Engineer: The target is a thioredoxin-like fold domain-containing protein from Pelotomaculum.

Target sequence: MDIKVMGAGCAKCNKLEQMVMEVLADLNERVNVSHVRDFKEIASYGILRTPALIINGQVKLTGMVPPKEKLKEIITSEMTKRG

Starting binder sequence: GKSRKEIAIELIKEIIKLAKDFLKGGGGDEEDEEWFIDEMDKLSEKDKEETKEKFYNTVKKNVDDKKALKLLKELLKIL

The two are predicted to dock like this:
């Protein structure tokens, strides 16, 4: 599982990244998390607003920081997929 | 009249409304549509054109709404 947080390092981008780390710690999971700041790379995913959450190359949300429980649901759902 | 930036912001908002399935942006807090415009403006002319092409192609692959794609072309013309 690969998780990317995208954005230029604004407060919302940092908050989303921190919340991802908290959820992974709560789940006792060791997942690679990176923060992508390069605009050309972010735009190649078709993203108009940041922050954005990408899991295994798929955009899961843009332009928001979700509640922690919602983020946990998203991450847990991706962990149970076979594909 | 409206500035180029204000027009681009309105276009971004309308495109997102029409293409929610792919461009899904939740709006808990107020969102800053200026980011895309500002970052595009920073690029060289060559990088800008390459980025516009890649962006459009990615959205077109995932969005069937013809009005949304038309508005996206309008947005990229003024950026």
């Amino acid at each position: 599982m690969d998780i990317k947080v995208m954005g230029a390092g604004c407060a919302k981008c940092n908050k989303l990244e921190q919340m991802v780390m908290e959820v992974l710690a709560d789940l006792n999971e060791r997942v690679n998390v990176s923060h992508v700041r390069d605009f050309k790379e972010i735009a190649s995913y078709g993203i108009l607003r940041t922050p954005a959450l990408i899991i295994n190359g798929q955009v899961k949300l843009t332009g928001m920081v979700p509640p922690k429980e919602k983020l946990k649901e998203i991450i847990t759902s991706e962990m149970t997929k076979r594909g | 009249g409206k500035s180029r930036k204000e027009i681009a912001i309105e276009l971004i908002k309308e495109i997102i409304k029409l293409a929610k399935d792919f461009l899904k942006g939740g709006g808990g807090d107020e969102e800053d549509e200026e980011w895309f415009i500002d970052e595009m403006d920073k690029l060289s002319e060559k990088d800008k054109e390459e980025t516009k092409e890649k962006f459009y192609n990615t959205v077109k692959k995932n969005v069937d709404d013809k009005k949304a794609l038309k508005l996206l072309k309008e947005l990229l013309k003024i950026l």

Analyst: All structures and binding changes here are computed predictions, with nothing measured in the lab.

Engineer: Does I9V/D64S reduce how well the binder holds onto the target?

Analyst: No, the predicted hold is about the same. Neither binder position, in helix 1 or a loop, keeps steady contact with the target before or after. The starting design remains the baseline.

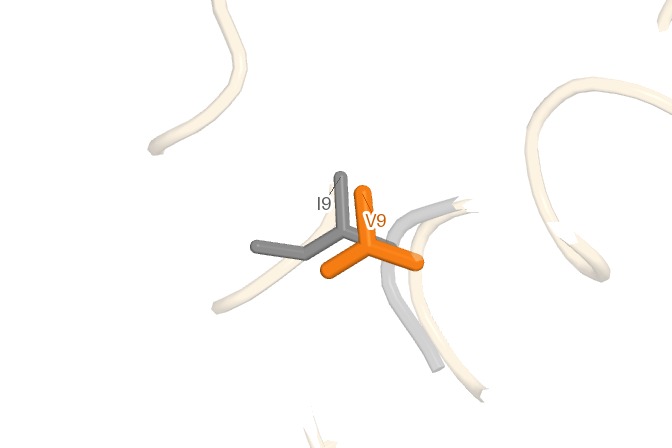
I9V, with no target residue near enough to draw; close-ups show old side chains in gray, new ones in orange and target residues in blue. Throughout, dashed lines are the polar contacts of just the one model drawn; a bond that most other predictions lack is treated as absent in the text.

Engineer: Does F22I/G26A/E30Q sacrifice binding strength?

Analyst: No, predicted strength is preserved. The binder's Phe22 only grazes target Tyr45 and Gly46, and isoleucine loses that touch. Binder loop position 26 trades a backbone hydrogen bond with target Thr62 for packing on Met64, perhaps an even exchange. Position 30 stays off the interface, and the baseline stands.

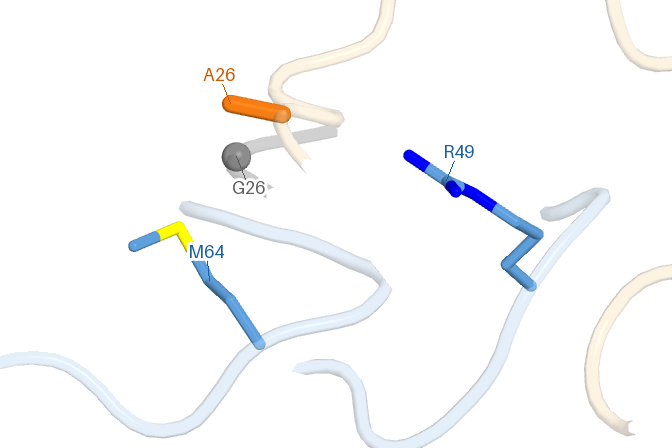
G26A beside target Arg49 and Met64.

Engineer: Does F22I/L23V/E39I weaken binding?

Analyst: Yes, predicted binding falls sharply, leaving no reliable pose to inspect. In the baseline, binder Leu23 hydrogen-bonds through backbone to target Thr62, and binder Glu39 rests against target Phe39. F22I is tolerated in the previous design, so suspicion falls on the other two changes, though neither is isolated.

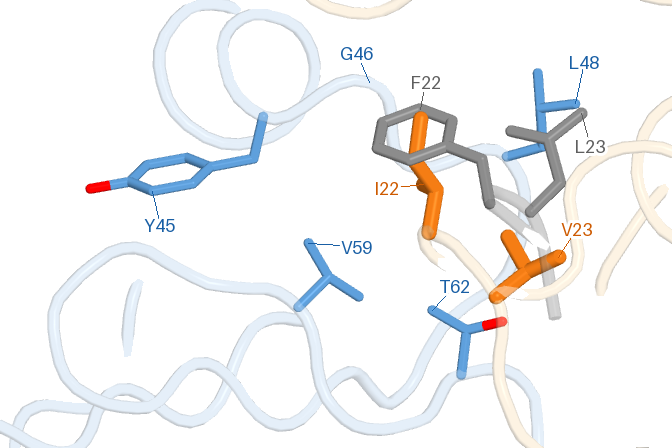
L23V and F22I with target Tyr45, Gly46, Leu48, Val59 and Thr62.

Engineer: Does D29L/L43Y loosen the hold on the target?

Analyst: Yes, the predicted hold is reduced. Binder Leu29 packs on target Lys12, which aspartate only brushed, but offers no complementary charge. Binder loop residue Leu43 lies against target Phe39 and Lys40; tyrosine keeps the first and swaps the second for a hydrogen bond to Lys40's backbone. Losing either the charge or the aliphatic packing could be the cost.

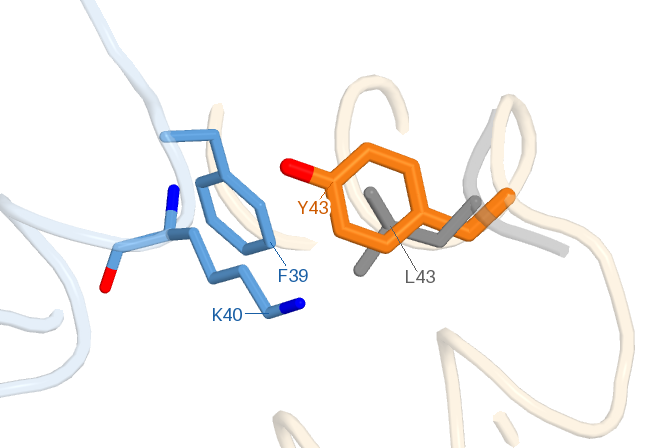
L43Y beside target Phe39 and Lys40.

Engineer: Does K17R/K24P cost binding strength?

Analyst: No, predicted strength improves, and this becomes the baseline. Binder position 17 has no steady target contact either way. In the binder loop, Pro24 keeps the backbone pairing with target Thr62, adds another hydrogen bond there and packs on Lys60. Binder Leu23 gives up its Thr62 bond and settles against target Ile47. Proline restricts backbone motion and may steady the loop against the target strand, though the arginine could contribute.

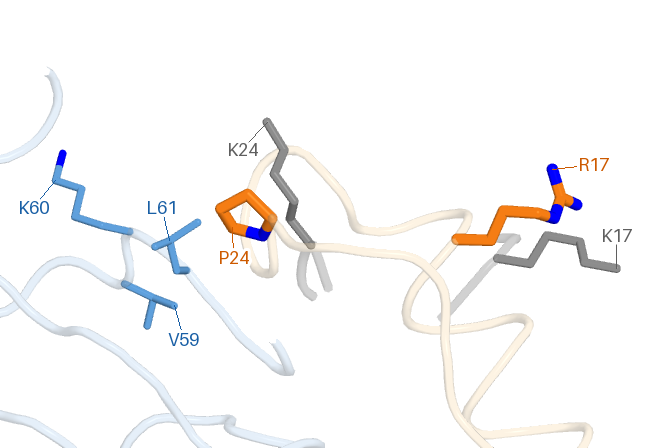
K24P and K17R with target Val59, Lys60 and Leu61.

Engineer: Does G28A/K70R weaken binding?

Analyst: No, modelled binding looks unaffected. Binder loop residue Gly28 just brushes target Arg49, and alanine has no steady contact. Position 70, in binder helix 4, is off the interface with either side chain. Neither change is kept.

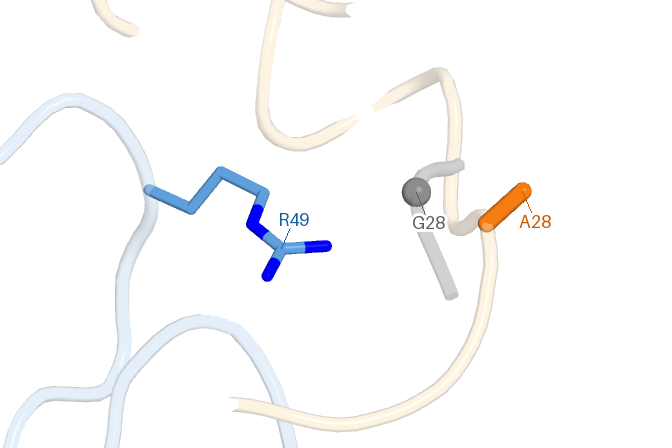
G28A near target Arg49.

Engineer: Does D21E/G28A/D64K reduce the binder's hold?

Analyst: No, the predicted hold barely moves, so the baseline stays. Binder Ala28 again loses a faint touch on target Arg49. Binder positions 21 and 64 have no steady target contact, which probably explains why even a charge reversal passes unnoticed.

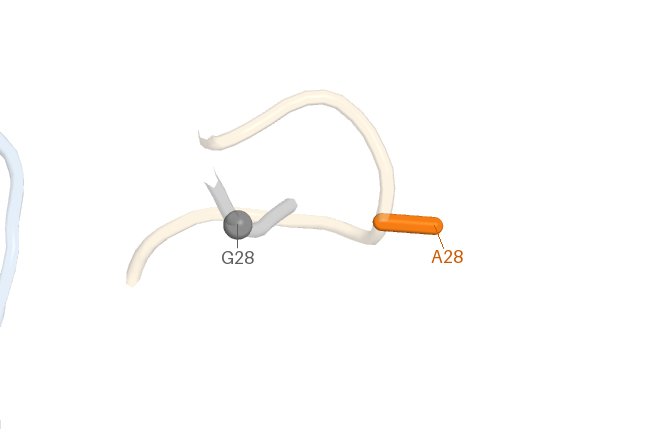
G28A, with the old binder laid onto the new pose and no target residue near enough to draw.

Engineer: Does G27P/F55L sacrifice strength?

Analyst: No, computed strength is preserved, and the baseline is unchanged. Binder Pro27 makes a backbone hydrogen bond to target Arg49, which glycine only skimmed. In binder helix 3, Leu55 keeps phenylalanine's packing on target Gly46 and Leu48 but loses Ala43. Binder Trp35 also slips off target Leu48 and Arg49, so gains and losses may cancel.

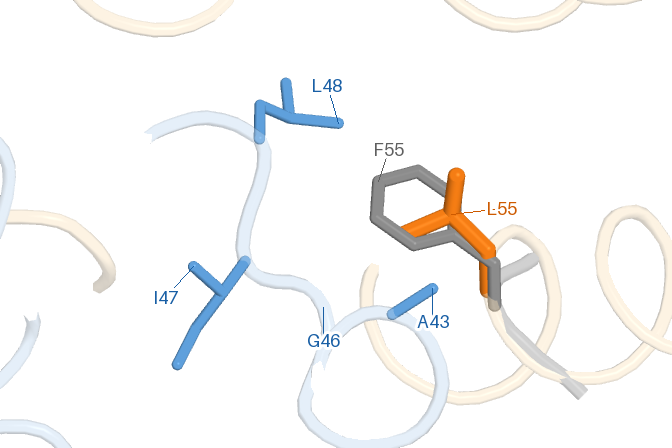
F55L with target Ala43, Gly46, Ile47 and Leu48.

Engineer: Does F36Q/F55V weaken binding?

Analyst: Yes, it does in the prediction. Gln36, in binder helix 2, still touches target Phe39 and Leu48 and adds Arg49, but puts a polar amide against greasy side chains. Binder Val55 reaches only target Ala43, losing Gly46 and Leu48. Both changes plausibly thin the hydrophobic cover around that leucine.

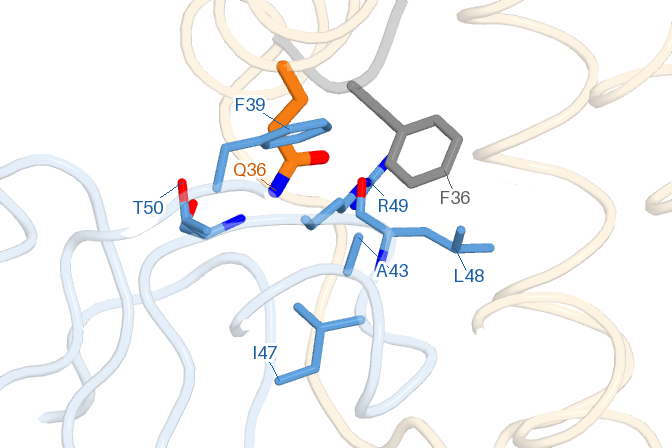
F36Q with target Phe39, Ala43, Ile47, Leu48, Arg49 and Thr50.

Engineer: Does G27E/E33A loosen the hold?

Analyst: No, the predicted hold is much the same, and neither change is kept. Binder Glu27 makes a backbone hydrogen bond to target Arg49, with no salt bridge despite its charge. Binder Glu33 only grazes that arginine in this baseline, so alanine probably gives up little.

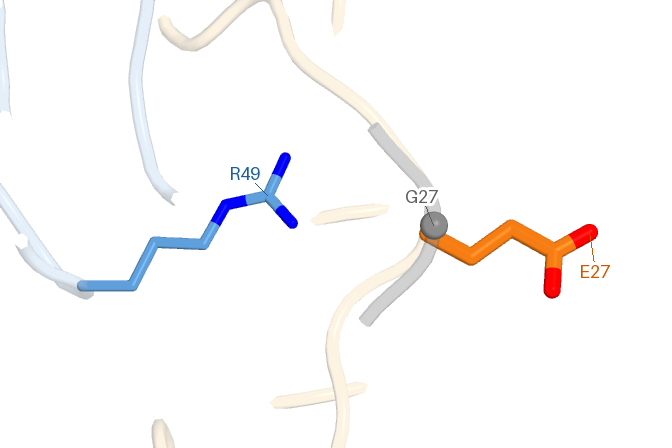
G27E beside target Arg49.

Engineer: Does F36Y/D47A sacrifice binding strength?

Analyst: Yes, predicted strength drops. Binder Tyr36 keeps the packing on target Phe39 and Leu48 and adds Ala43, but brings a hydroxyl to a nonpolar patch. In binder helix 3, Ala47 loses aspartate's salt bridge with target Lys40 and hardly reaches it. Either could be responsible.

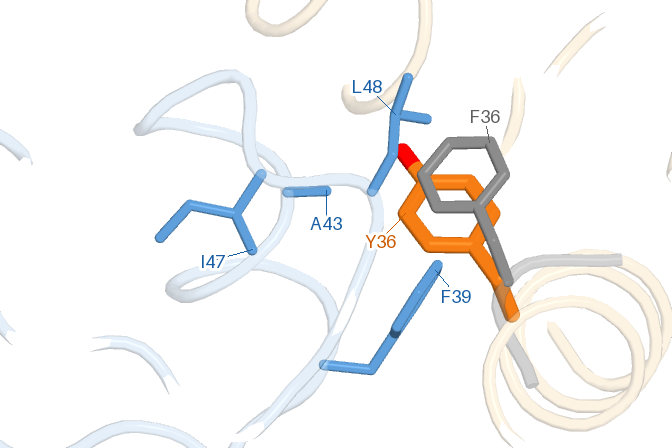
F36Y with target Phe39, Ala43, Ile47 and Leu48.

Engineer: Does D38N/F55L/V59M weaken binding?

Analyst: No, it strengthens predicted binding, and all three changes enter the baseline. Binder position 38 stays off the interface. Binder Leu55 again keeps target Gly46 and Leu48 while losing Ala43, and the longer Met59 packs on Gly46, which valine scarcely reached. Binder Lys54 also meets target Ser44. F55L brings no gain alongside G27P, so methionine covering the exposed glycine backbone is a plausible, unproven explanation.

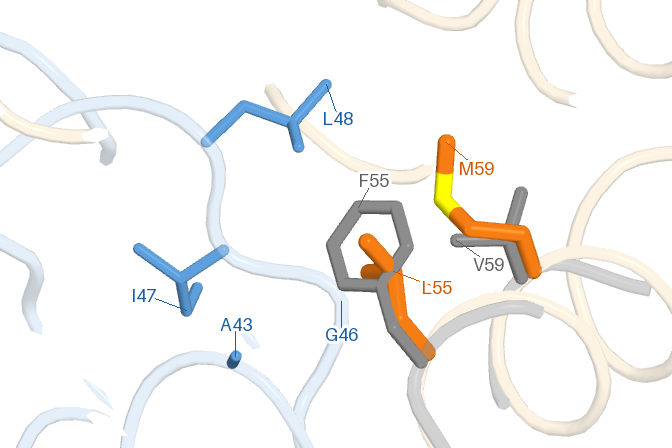
F55L and V59M with target Ala43, Gly46, Ile47 and Leu48.

Engineer: Does I15L/D29N reduce the hold on the target?

Analyst: Yes, the modelled hold is reduced. Position 15, in binder helix 1, packs on target Leu48 either way. Binder Asp29 has a salt bridge with target Lys12 in this baseline, which neutral asparagine cannot keep. Binder Trp35 also loses target Ile42, Leu48 and Arg49. Lost charge or shifted packing might explain the drop.

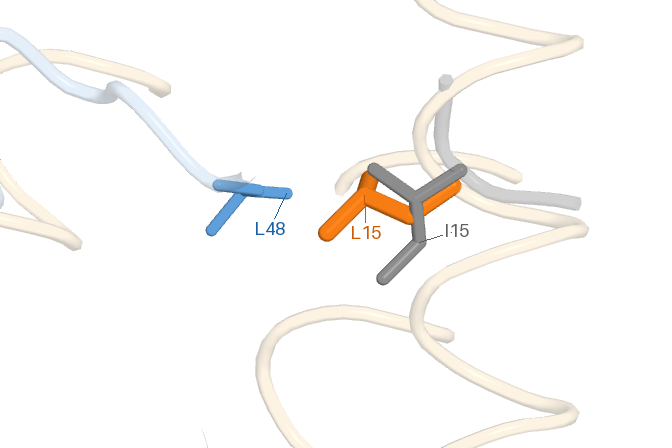
I15L beside target Leu48.

Engineer: Does G27P/E33A cost strength?

Analyst: No, predicted strength improves, making this the baseline. Binder Pro27 keeps the backbone hydrogen bond to target Arg49 that glycine now makes, and Ala33 drops a marginal touch there. Binder Asp32 gains packing on that arginine, and binder Leu23 on target Ile47 and Leu48. A stiffer loop may help, but each change appears earlier in a design with no gain, so the pairing or the newer baseline seems to matter.

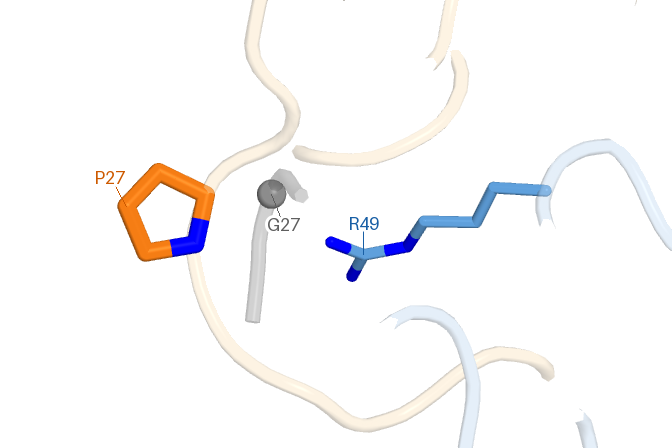
G27P beside target Arg49.

Engineer: Does K54A/L55Y weaken binding?

Analyst: Yes, predicted binding is weaker. Binder Ala54 loses lysine's contact with target Ser44. Binder Tyr55 touches more than leucine, adding target Phe39, Ala43 and Ile47, with a hydrogen bond to Ile47's backbone. Yet binder Phe22 leaves target Gly46 and Val59, and binder Leu43 leaves target Lys40. Phenylalanine fits here earlier, so ring size alone is an unlikely cause; the hydroxyl or the missing lysine may matter.

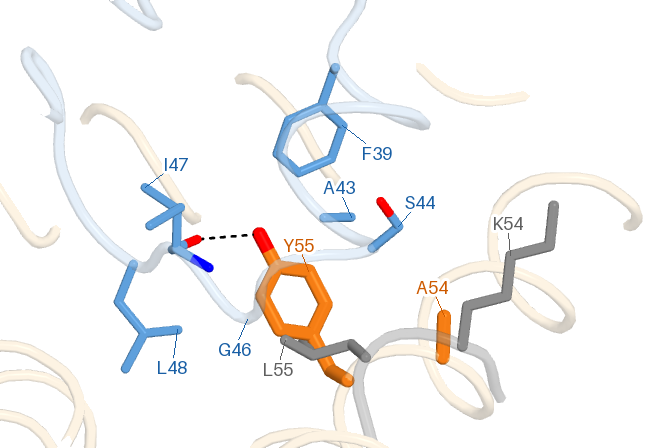
L55Y and K54A with target Phe39, Ala43, Ser44, Gly46, Ile47 and Leu48.

Engineer: Does M40P/K54Q loosen the binder's hold?

Analyst: Yes, the predicted hold is greatly reduced. Binder Pro40 still touches target Phe39, and Gln54 still touches target Ser44, so these contacts don't explain it. Proline lacks the backbone hydrogen a helix needs and may distort binder helix 2. Farther away, binder Leu23 loses target Ile47 and Thr62, consistent with a wider shift.

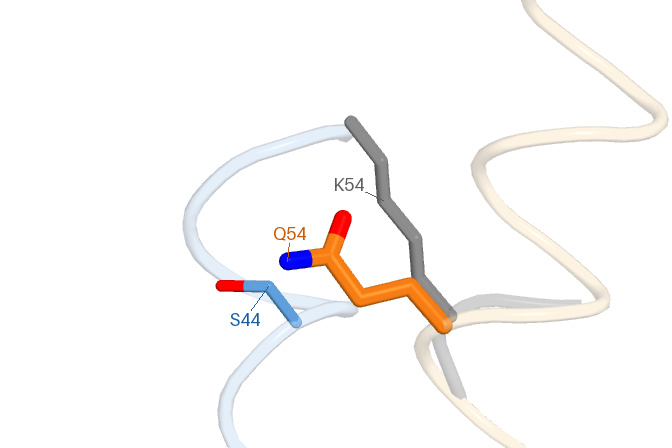
K54Q beside target Ser44.

Engineer: Does L43G/L55D sacrifice binding strength?

Analyst: Yes, predicted strength falls steeply, and no dependable pose emerges. Glycine removes the binder side chain that rests on target Phe39 and Lys40. Aspartate puts a charge where binder Leu55 covers target Gly46 and Leu48. Both probably undermine hydrophobic packing.

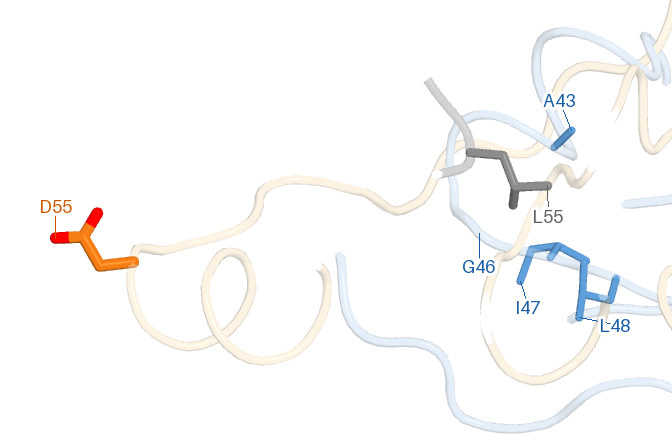
L55D laid onto the earlier design's pose, with target Ala43, Gly46, Ile47 and Leu48.

Engineer: Does W35L/L55T weaken binding?

Analyst: Yes, by a large margin in the prediction. Binder Trp35, in helix 2, spans target Phe39, Leu48, Arg49 and Thr50, whereas leucine only grazes Thr50. Binder Thr55 hydrogen-bonds to the backbone of target Ala43 but leaves Gly46 and Leu48. Binder Asp32 also trades its salt bridge with target Arg49 for one with Lys12. The new polar contacts apparently cannot replace so much packing.

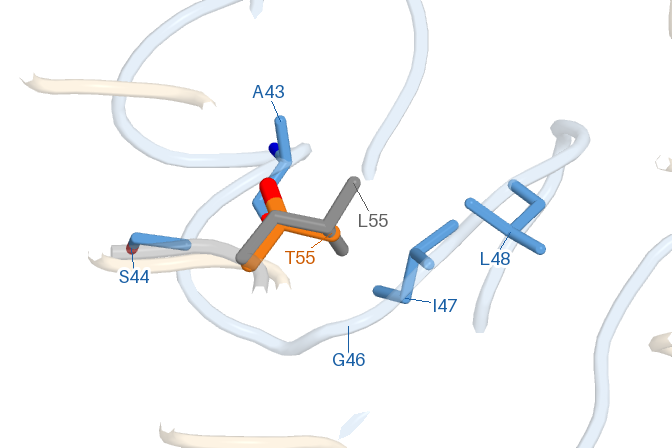
L55T with target Ala43, Ser44, Gly46, Ile47 and Leu48.

Engineer: Which design comes out best overall?

Analyst: The one carrying K17R/K24P, D38N/F55L/V59M and G27P/E33A. Its predicted binding is far better than the starting design's, and its interface is modelled with confidence.

Final binder sequence: GKSRKEIAIELIKEIIRLAKDFLPGGPGDEEDAEWFINEMDKLSEKDKEETKEKLYNTMKKNVDDKKALKLLKELLKIL

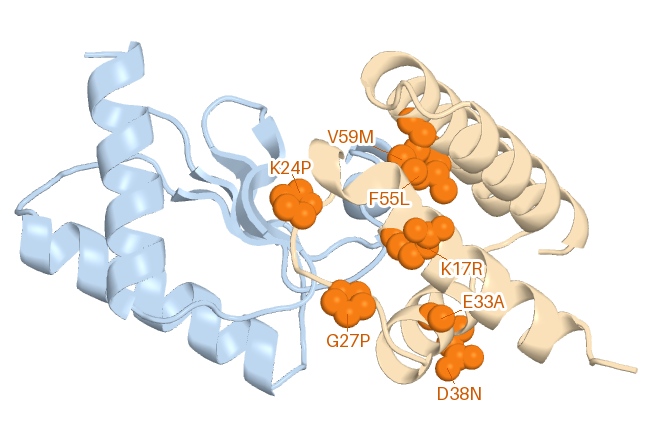
The final complex, with the target pale blue, the binder pale orange and side chains that differ from the start as orange spheres.

Engineer: What does this target want from a binder?

Analyst: The predictions favor hydrophobic cover over target Phe39 and the loop from Gly46 to Thr50, especially Leu48. On the binder, that means a broad aromatic at 35, phenylalanine at 36, leucine or phenylalanine at 55, and a long nonpolar side chain such as methionine at 59. Binder Ile15, Ile16, Leu23, Met40 and Leu43 complete that cover.

Around it, they favor prolines at binder loop positions 24 and 27, with backbone hydrogen bonds to target Thr62 and Arg49. Binder Asp47 and Asp32 supply negative charge opposite target Lys40 and Arg49, and Asp29 may be worth keeping near Lys12.

They disfavor small or polar replacements at binder positions 35, 36, 43 and 55, and proline within helix 2, even when new contacts appear. Every design combines changes, so these preferences for individual positions remain inferences.